The target was a ferredoxin from Actinomycetes.

Target sequence: MAYVVTDACVDILDQSCVEECPVDCIYQGDRMMYIHPDECVDCGKCMTVCPSDAIHWEHKIPVDLAPFATAAVEFFEEHEDAAGGASSRGPVGVDHPLLRERRGTGED

Starting minibinder sequence: SRLMRERERDGRMRERIRELMRRFLRENGLPPLSEEDEEDLLMLILAIKYLMDGGEGSFAEFRREYAPPEVQRRITREHRRMIKWALRRL

This is the structural model for those sequences.
């Protein structure tokens, strides 16, 4: 399916994953990064380089974090112009509603 | 580089990738690729496959050399779907 960014990324936005994505499918929201599930090619490099361990393969994502997989799908359905390459598109600047009631795991 | 030295060894792989790309485009009603775009996407698929199979290197290094911003801007959403589809069949 795809790799999924979870709440460990919220308010940290390290972005080491962005440079390692061969198809440039990791987009910036406001407080979190989002991996486009239709553009992701399942290479897994983003997970290995994320210093916050925020990225999980969808098939192995912990059950309590599974809502982030749904959130990624919904994020890109709501923002159809967030496609075709993250660097060309630039930051989306908003987050999925799932983050409204969440504090980030980072201190920033 | 190692990717360049692997090109001749992967002649059957290269032809398989072209076949898959052309099939995807045809089945999805998309226009055929120019020769330049076909080669660029073929190299991208080869590089991804090489690194997924445990090859050395990083995609950041690859992007600087083979997929600079001007190449990335030509890669559409449909092309990325094609890449994923093709990789599953290799």
């Amino acid at each position: 399916m795809a790799y999924v960014v979870t709440d460990a990324c919220v308010d940290i936005l390290d972005q080491s994953c962005v440079e390692e994505c061969p198809v440039d499918c990791i987009y910036q929201g406001d407080r979190m990064m989002y991996i486009h599930p239709d553009e992701c090619v399942d290479c897994g490099k983003c997970m290995t380089v994320c210093p916050s361990d925020a990225i999980h393969w969808e098939h192995k994502i912990p059950v309590d974090l599974a809502p982030f997989a749904t959130a990624a799908v919904e994020f890109f359905e709501e923002h159809e112009d967030a496609a075709g390459g993250a660097s060309s598109r630039g930051p989306v600047g908003v987050d999925h509603p799932l983050l409204r009631e969440r504090r980030g795991t980072g201190e920033d | 580089s190692r990717l360049m030295r692997e090109r001749e060894r992967d002649g059957r792989m290269r032809e398989r990738i072209r076949e898959l790309m052309r099939r995807f485009l045809r089945e999805n009603g998309l226009p055929p690729l120019s020769e330049e775009d076909e080669e660029d996407l073929l190299m991208l698929i080869l590089a991804i496959k090489y690194l997924m199979d445990g090859g050395e290197g990083s995609f950041a290094e690859f992007r600087r050399e083979y997929a600079p911003p001007e190449v990335q801007r030509r890669i559409t959403r449909e092309h990325r779907r094609m890449i994923k589809w093709a990789l599953r069949r290799l």

All structures and effects described here came from computational prediction rather than measurement, and real binding may differ.

The first mutant, Q72M, was predicted to leave binding about unchanged. In the starting design, Q72 on binder helix 5 only grazed the target's loop residues P22, V23 and D24. Methionine packed against V23, a reasonable pairing of nonpolar side chains, but the contact brought no clear benefit in this setting. The starting design remained the current lead.

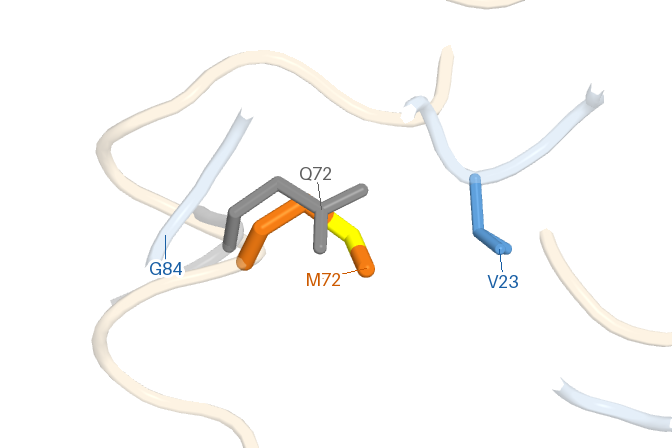
Q72M beside target V23 and G84, with the old binder laid onto the new pose, the old side chain in gray, the new one in orange and target residues in blue. The close-ups each come from a single predicted structure, whose polar contacts are dashed; only those that persist from model to model count as bonds in the text.

R63E came out behind in the prediction. From binder helix 4, the arginine had hydrogen bonded to the backbone of target V18 and C21 and had lain against D24, forming a salt bridge with it. The mutant could not be placed reliably on the target. Glutamate cannot donate hydrogen bonds to backbone carbonyls and would bring a negative charge close to D24, which probably accounted for the loss.

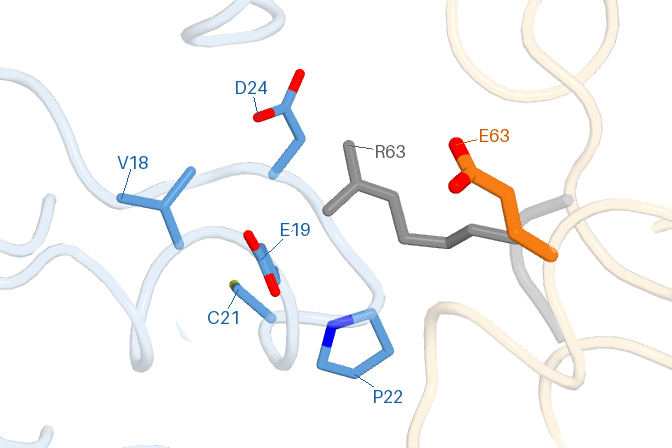
R63E with target V18, E19, C21, P22 and D24.

Together, R81Y and R88Q made no appreciable difference to predicted binding. Both positions lay on binder helix 6, at the margin of the interface. Tyrosine brushed target D38 just as R81 had, while glutamine gave up the faint contact of R88 with target M1 and D42. Nearby, binder K84 lost its hydrogen bond to the backbone of target P37 and its packing on C40, apparently at little cost.

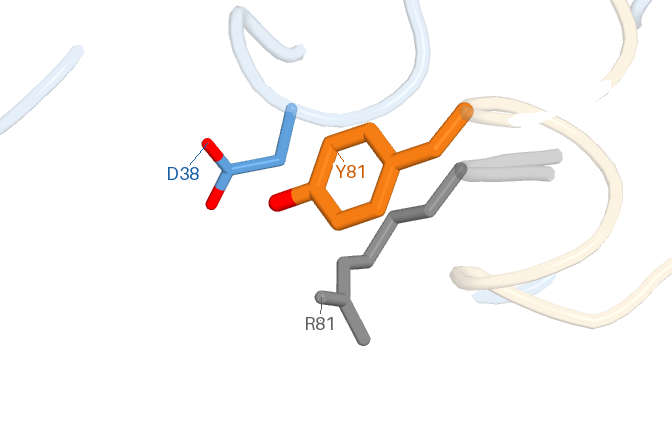
R81Y and target D38.

The mutant R73A finished level with the current lead in the prediction. R73, on binder helix 5, had only skimmed target S88, and alanine made no lasting contact. The salt bridge between binder R63 and target D24 also disappeared, suggesting that this charge pair was not the essential part of what R63 did.

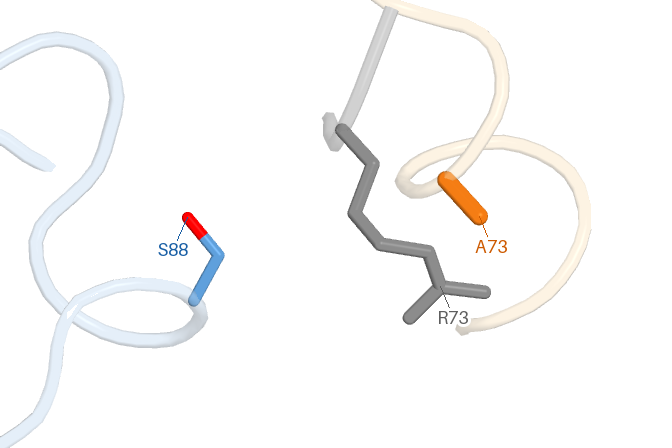
R73A and target S88.

R81E was predicted neither to strengthen nor to weaken binding. The glutamate lost the glancing contact that the binder's arginine had made with target D38. A negative charge near an aspartate might have been expected to hurt, but the side chain seemed too peripheral for that to matter here.

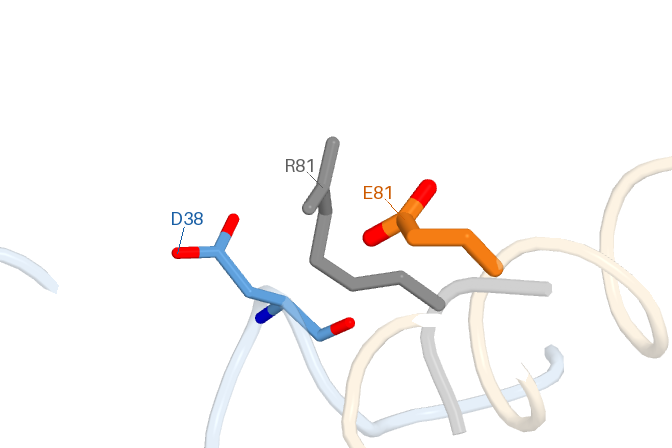
R81E and target D38.

Combining G57L with A60M was predicted to destabilize the complex severely. G57, in a binder loop, had sat just within reach of target K45, and A60 on helix 4 had packed against target E19. No dependable binding arrangement emerged for the mutant. Leucine may have disfavored a turn that glycine allowed, or methionine may have crowded the helix against the target, but the two effects could not be separated.

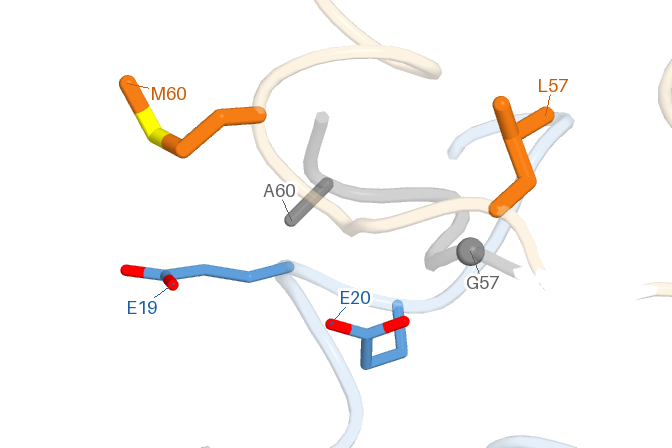
A60M and G57L near target E19 and E20, with the mutant laid onto the earlier design's pose.

The pair R77E and R80Q was predicted to weaken binding. On binder helix 6, R77 had formed a salt bridge with target D38 and packed on A83. R80 had hydrogen bonded to the backbone of target V23 and G84 while lying against both residues and E39. The mutant's position on the target was uncertain. Repulsion between the new glutamate and D38 was a plausible cause, as was the shorter reach of the neutral glutamine.

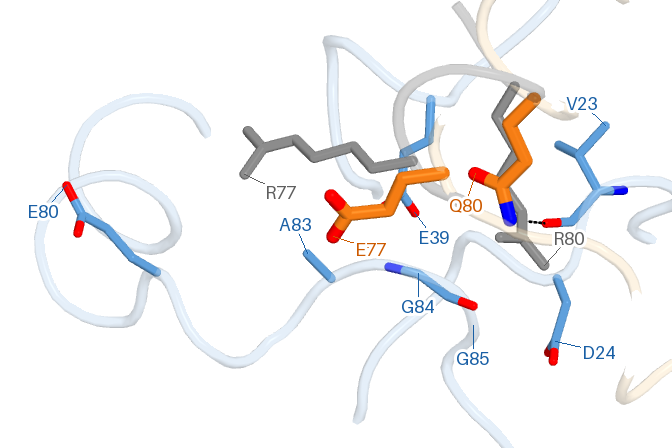
R80Q and R77E with target V23, D24, E39, E80, A83, G84 and G85.

A mutant carrying A60Q and K84F fell far behind in the prediction. Binder A60 had fitted against target E19, while K84 on helix 6 had hydrogen bonded to the backbone of target M1, P37 and C40 and packed on C40 and V41. The model found no convincing placement for this mutant. A phenylalanine side chain cannot replace those hydrogen bonds, which may explain the result. However, this was also the second large loss to include a bigger residue at position 60, so crowding there remained possible.

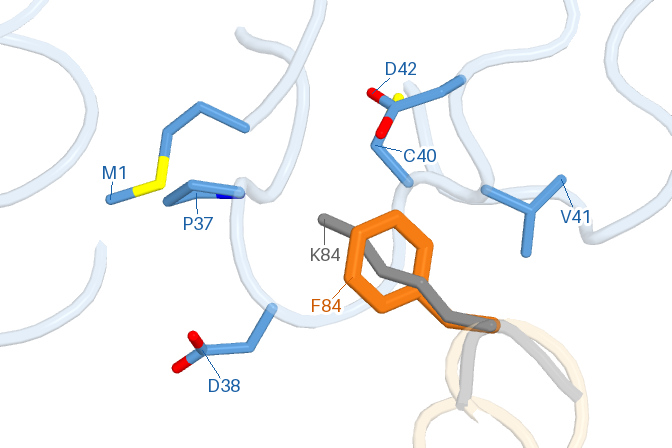
K84F with target M1, P37, D38, C40, V41 and D42, the mutant being laid onto the earlier design's pose.

With F59M, the predicted stability of the complex hardly moved. F59, on binder helix 4, had packed against target E20, P22, C43 and K45 and made a backbone hydrogen bond to E20. Methionine kept that bond and the packing on E20 and P22, but no longer reached C43 or K45. Elsewhere, binder R63 gained contact with target P22, while K84 lost its bond to target P37 and L87 its packing on target V41. A flexible nonpolar side chain thus appeared to be an adequate substitute for the ring.

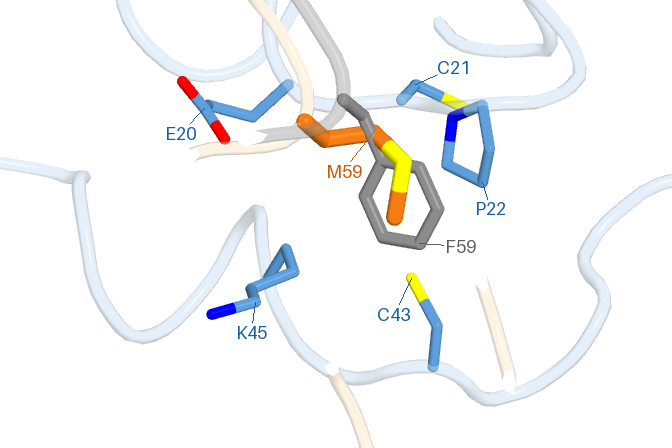
F59M with target E20, C21, P22, C43 and K45.

N28E with L42I left predicted binding much as it was. These positions, on binder helices 2 and 3, made no persistent contact with the target before or after the swaps. Binder R63 picked up a hydrogen bond to the backbone of target E19, and K84 again lost its bond to target P37, with no evident net effect.

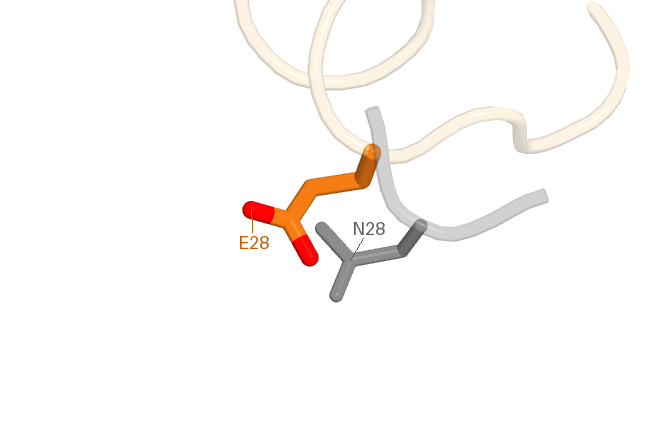
N28E, with no target residue close enough to be drawn.

L44F and Q72K together were predicted to destabilize the complex. L44 on binder helix 3 had lightly touched target P22, and Q72 had skirted the stretch from P22 to D24. The mutant had no well-defined binding position. A bulky ring or a charged amine might have fitted poorly beside the nonpolar P22 and V23, although neither swap was tested alone.

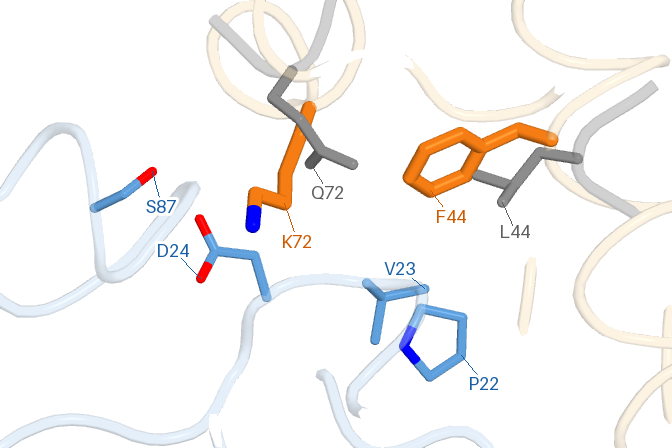
Q72K and L44F near target P22, V23, D24 and S87, with the mutant laid onto the earlier design's pose.

For L44D with R63Y, the prediction was a large weakening of binding. Binder L44 had bordered target P22, and R63 had bonded to the backbone of target V18 and C21 and paired with D24. The model could not settle the mutant on the target. Tyrosine, like glutamate earlier, was unlikely to reproduce the arginine's hydrogen bonds, and an aspartate beside the proline ring may have added to the penalty.

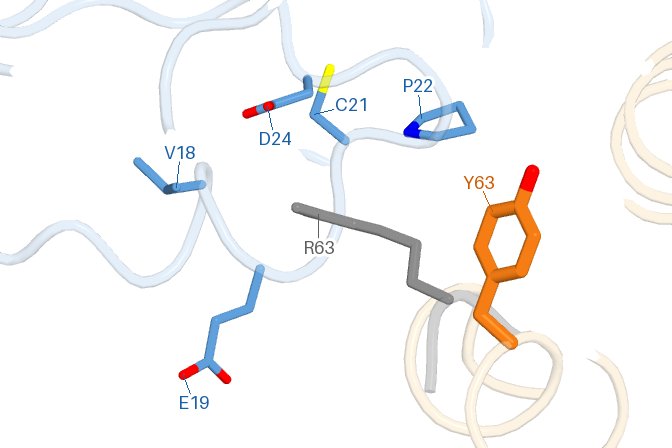
R63Y with target V18, E19, C21, P22 and D24.

The combination of E35D and R63E came out behind the current lead in the prediction. E35 on binder helix 3 had no regular contact with the target, whereas R63 had engaged target V18, C21 and D24. The binding geometry was again unresolved. Since R63E had produced a similar loss by itself, it was sufficient to explain this one.

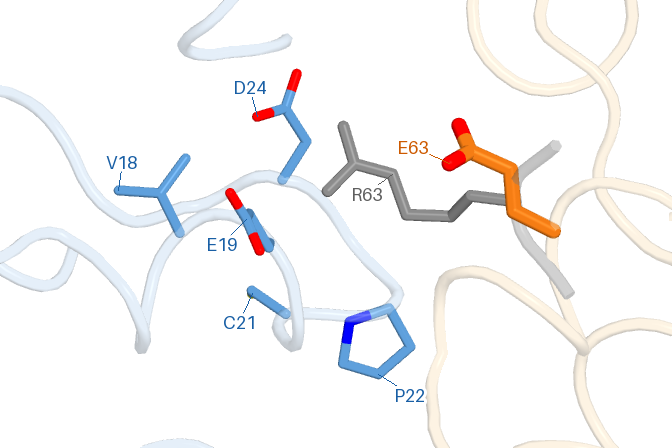
R63E with target V18, E19, C21, P22 and D24.

R81M was neutral in the prediction. Like arginine and tyrosine at this binder position, methionine made only passing contact with target D38. Binder R63 gained a hydrogen bond to the backbone of target E19 and lost its salt bridge with D24, a further sign that the bridge was dispensable. The starting design was still the current lead.

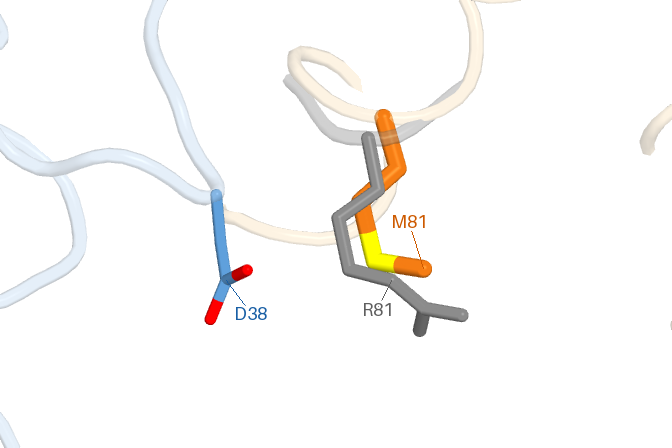
R81M and target D38.

A mutant carrying E8L and R77Y was predicted to strengthen binding greatly, and it became the current lead. Position 8, on binder helix 1, stayed clear of the target with either side chain. At position 77, arginine had offered a salt bridge to target D38 and packing on A83. Tyrosine instead lay against target H36, D38, E39 and A83 and hydrogen bonded to D38, while binder I83 gained packing on target V23. A broad ring with a polar tip plausibly suited this surface, covering it while still giving the aspartate a partner. The contacts pointed to R77Y, but a contribution from E8L through the binder's own fold could not be excluded.

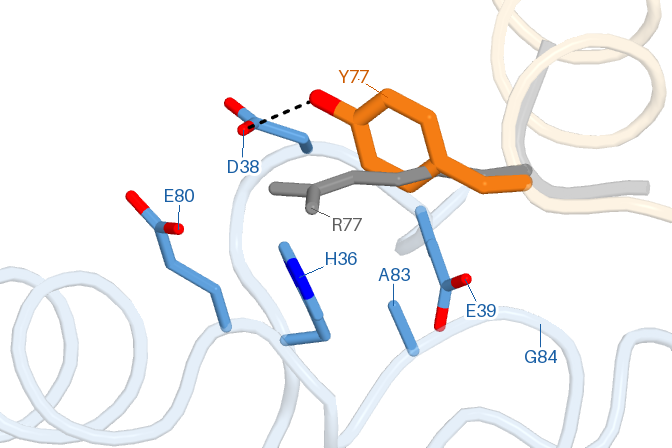
R77Y with target H36, D38, E39, E80, A83 and G84.

Adding D37E and R81D to the new lead put the mutant far behind in the prediction. Position 37 on binder helix 3 remained out of contact, and aspartate at position 81 lost the arginine's light touch on target D38. Binder Y77 lost both its hydrogen bond and its packing with D38, and F59 no longer packed on target C43. New hydrogen bonds from binder G57 to target K45 and from R63 to the backbone of target E19 did not compensate. The aspartate may have disturbed the fit of the neighboring tyrosine against D38. Since R81E had been tolerated alongside R77, however, negative charge alone was an incomplete explanation, and D37E could not be ruled out.

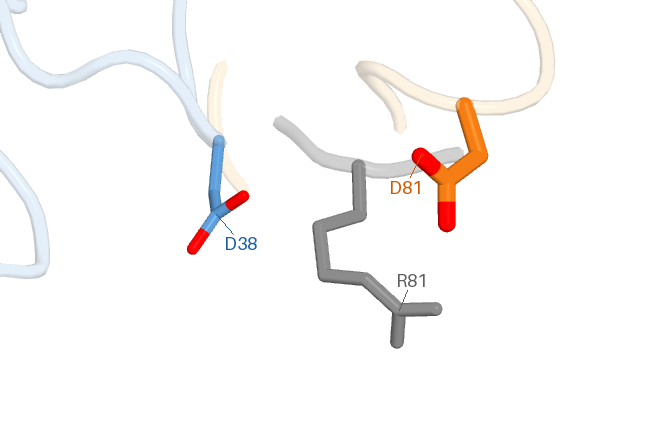
R81D and target D38.

Q72L with the reversion Y77R was predicted to weaken binding. In the current lead, binder Q72 hydrogen bonded to the backbone of target P22, and leucine replaced this bond with packing on V23 and D24. The restored arginine only grazed target D38, in place of the tyrosine's broad contact and hydrogen bond. Binder S58 gained a bond to target E20 and R73 packed on target S88, but F59 lost target C43 and K45, and I83 lost target V23. The result was consistent with an important role for Y77, though the accompanying swap kept that an inference.

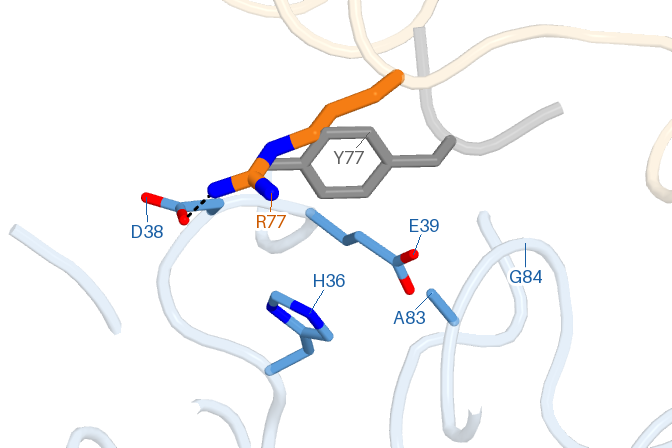
Y77R with target H36, D38, E39, A83 and G84.

Q72M, now made alongside L8 and Y77, came out ahead in the prediction and became the current lead. Methionine exchanged the glutamine's hydrogen bond to the backbone of target P22 for packing on V23, and binder G57 gained a backbone hydrogen bond to target K45. The same swap had also reached V23 in the starting design without benefit, so that contact alone did not explain the gain. Its value apparently depended on the earlier swaps, perhaps because they had subtly changed how the binder sat.

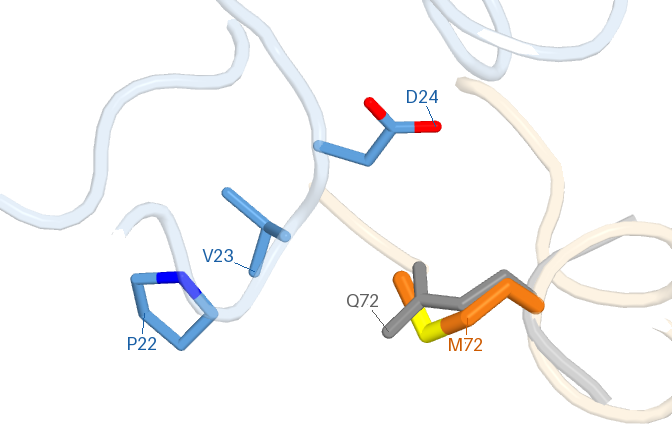
Q72M with target P22, V23 and D24.

This mutant was the best design overall. It carried E8L, Q72M and R77Y, had a confidently modelled interface, and was predicted to bind far more strongly than the starting design.

Final minibinder sequence: SRLMRERLRDGRMRERIRELMRRFLRENGLPPLSEEDEEDLLMLILAIKYLMDGGEGSFAEFRREYAPPEVMRRITYEHRRMIKWALRRL

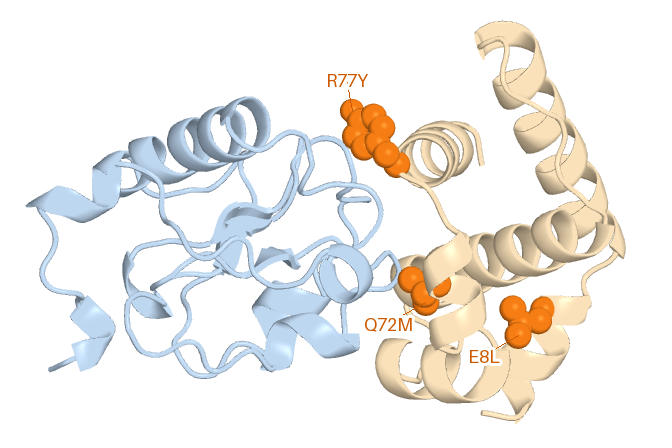
The whole final complex, with the target in pale blue, the binder in pale orange and the side chains that differ from the start as orange spheres.

Overall, the predictions favored a binder that combined nonpolar packing with hydrogen bonds to the target's backbone. Binder L44, I48, M52, F59, M72, I83 and L87 together covered target P22, V23, V41 and C43. Methionine served about as well as phenylalanine at position 59, and it helped at position 72 once L8 and Y77 were present. Long, positively charged hydrogen bond donors were favored at binder positions 63, 80 and 84, with R63 reaching target V18 and C21, R80 reaching V23 and G84, and K84 reaching M1, P37 and C40. Only R63 was tested by a swap on its own. Salt bridges seemed to matter less, since the best design lacked the one to target D24 and met D38 with the ring and hydroxyl of Y77.

The predictions argued against replacing those donors with acidic, aromatic or shorter side chains. Less conclusively, because the swaps came in pairs, they discouraged enlarging binder G57 or A60, placing phenylalanine or aspartate at position 44 or lysine at 72, and putting aspartate at 81 beside Y77. What they favored was a close nonpolar fit around target P22, V23 and V41, flanked by backbone-binding donors and a tyrosine against D38.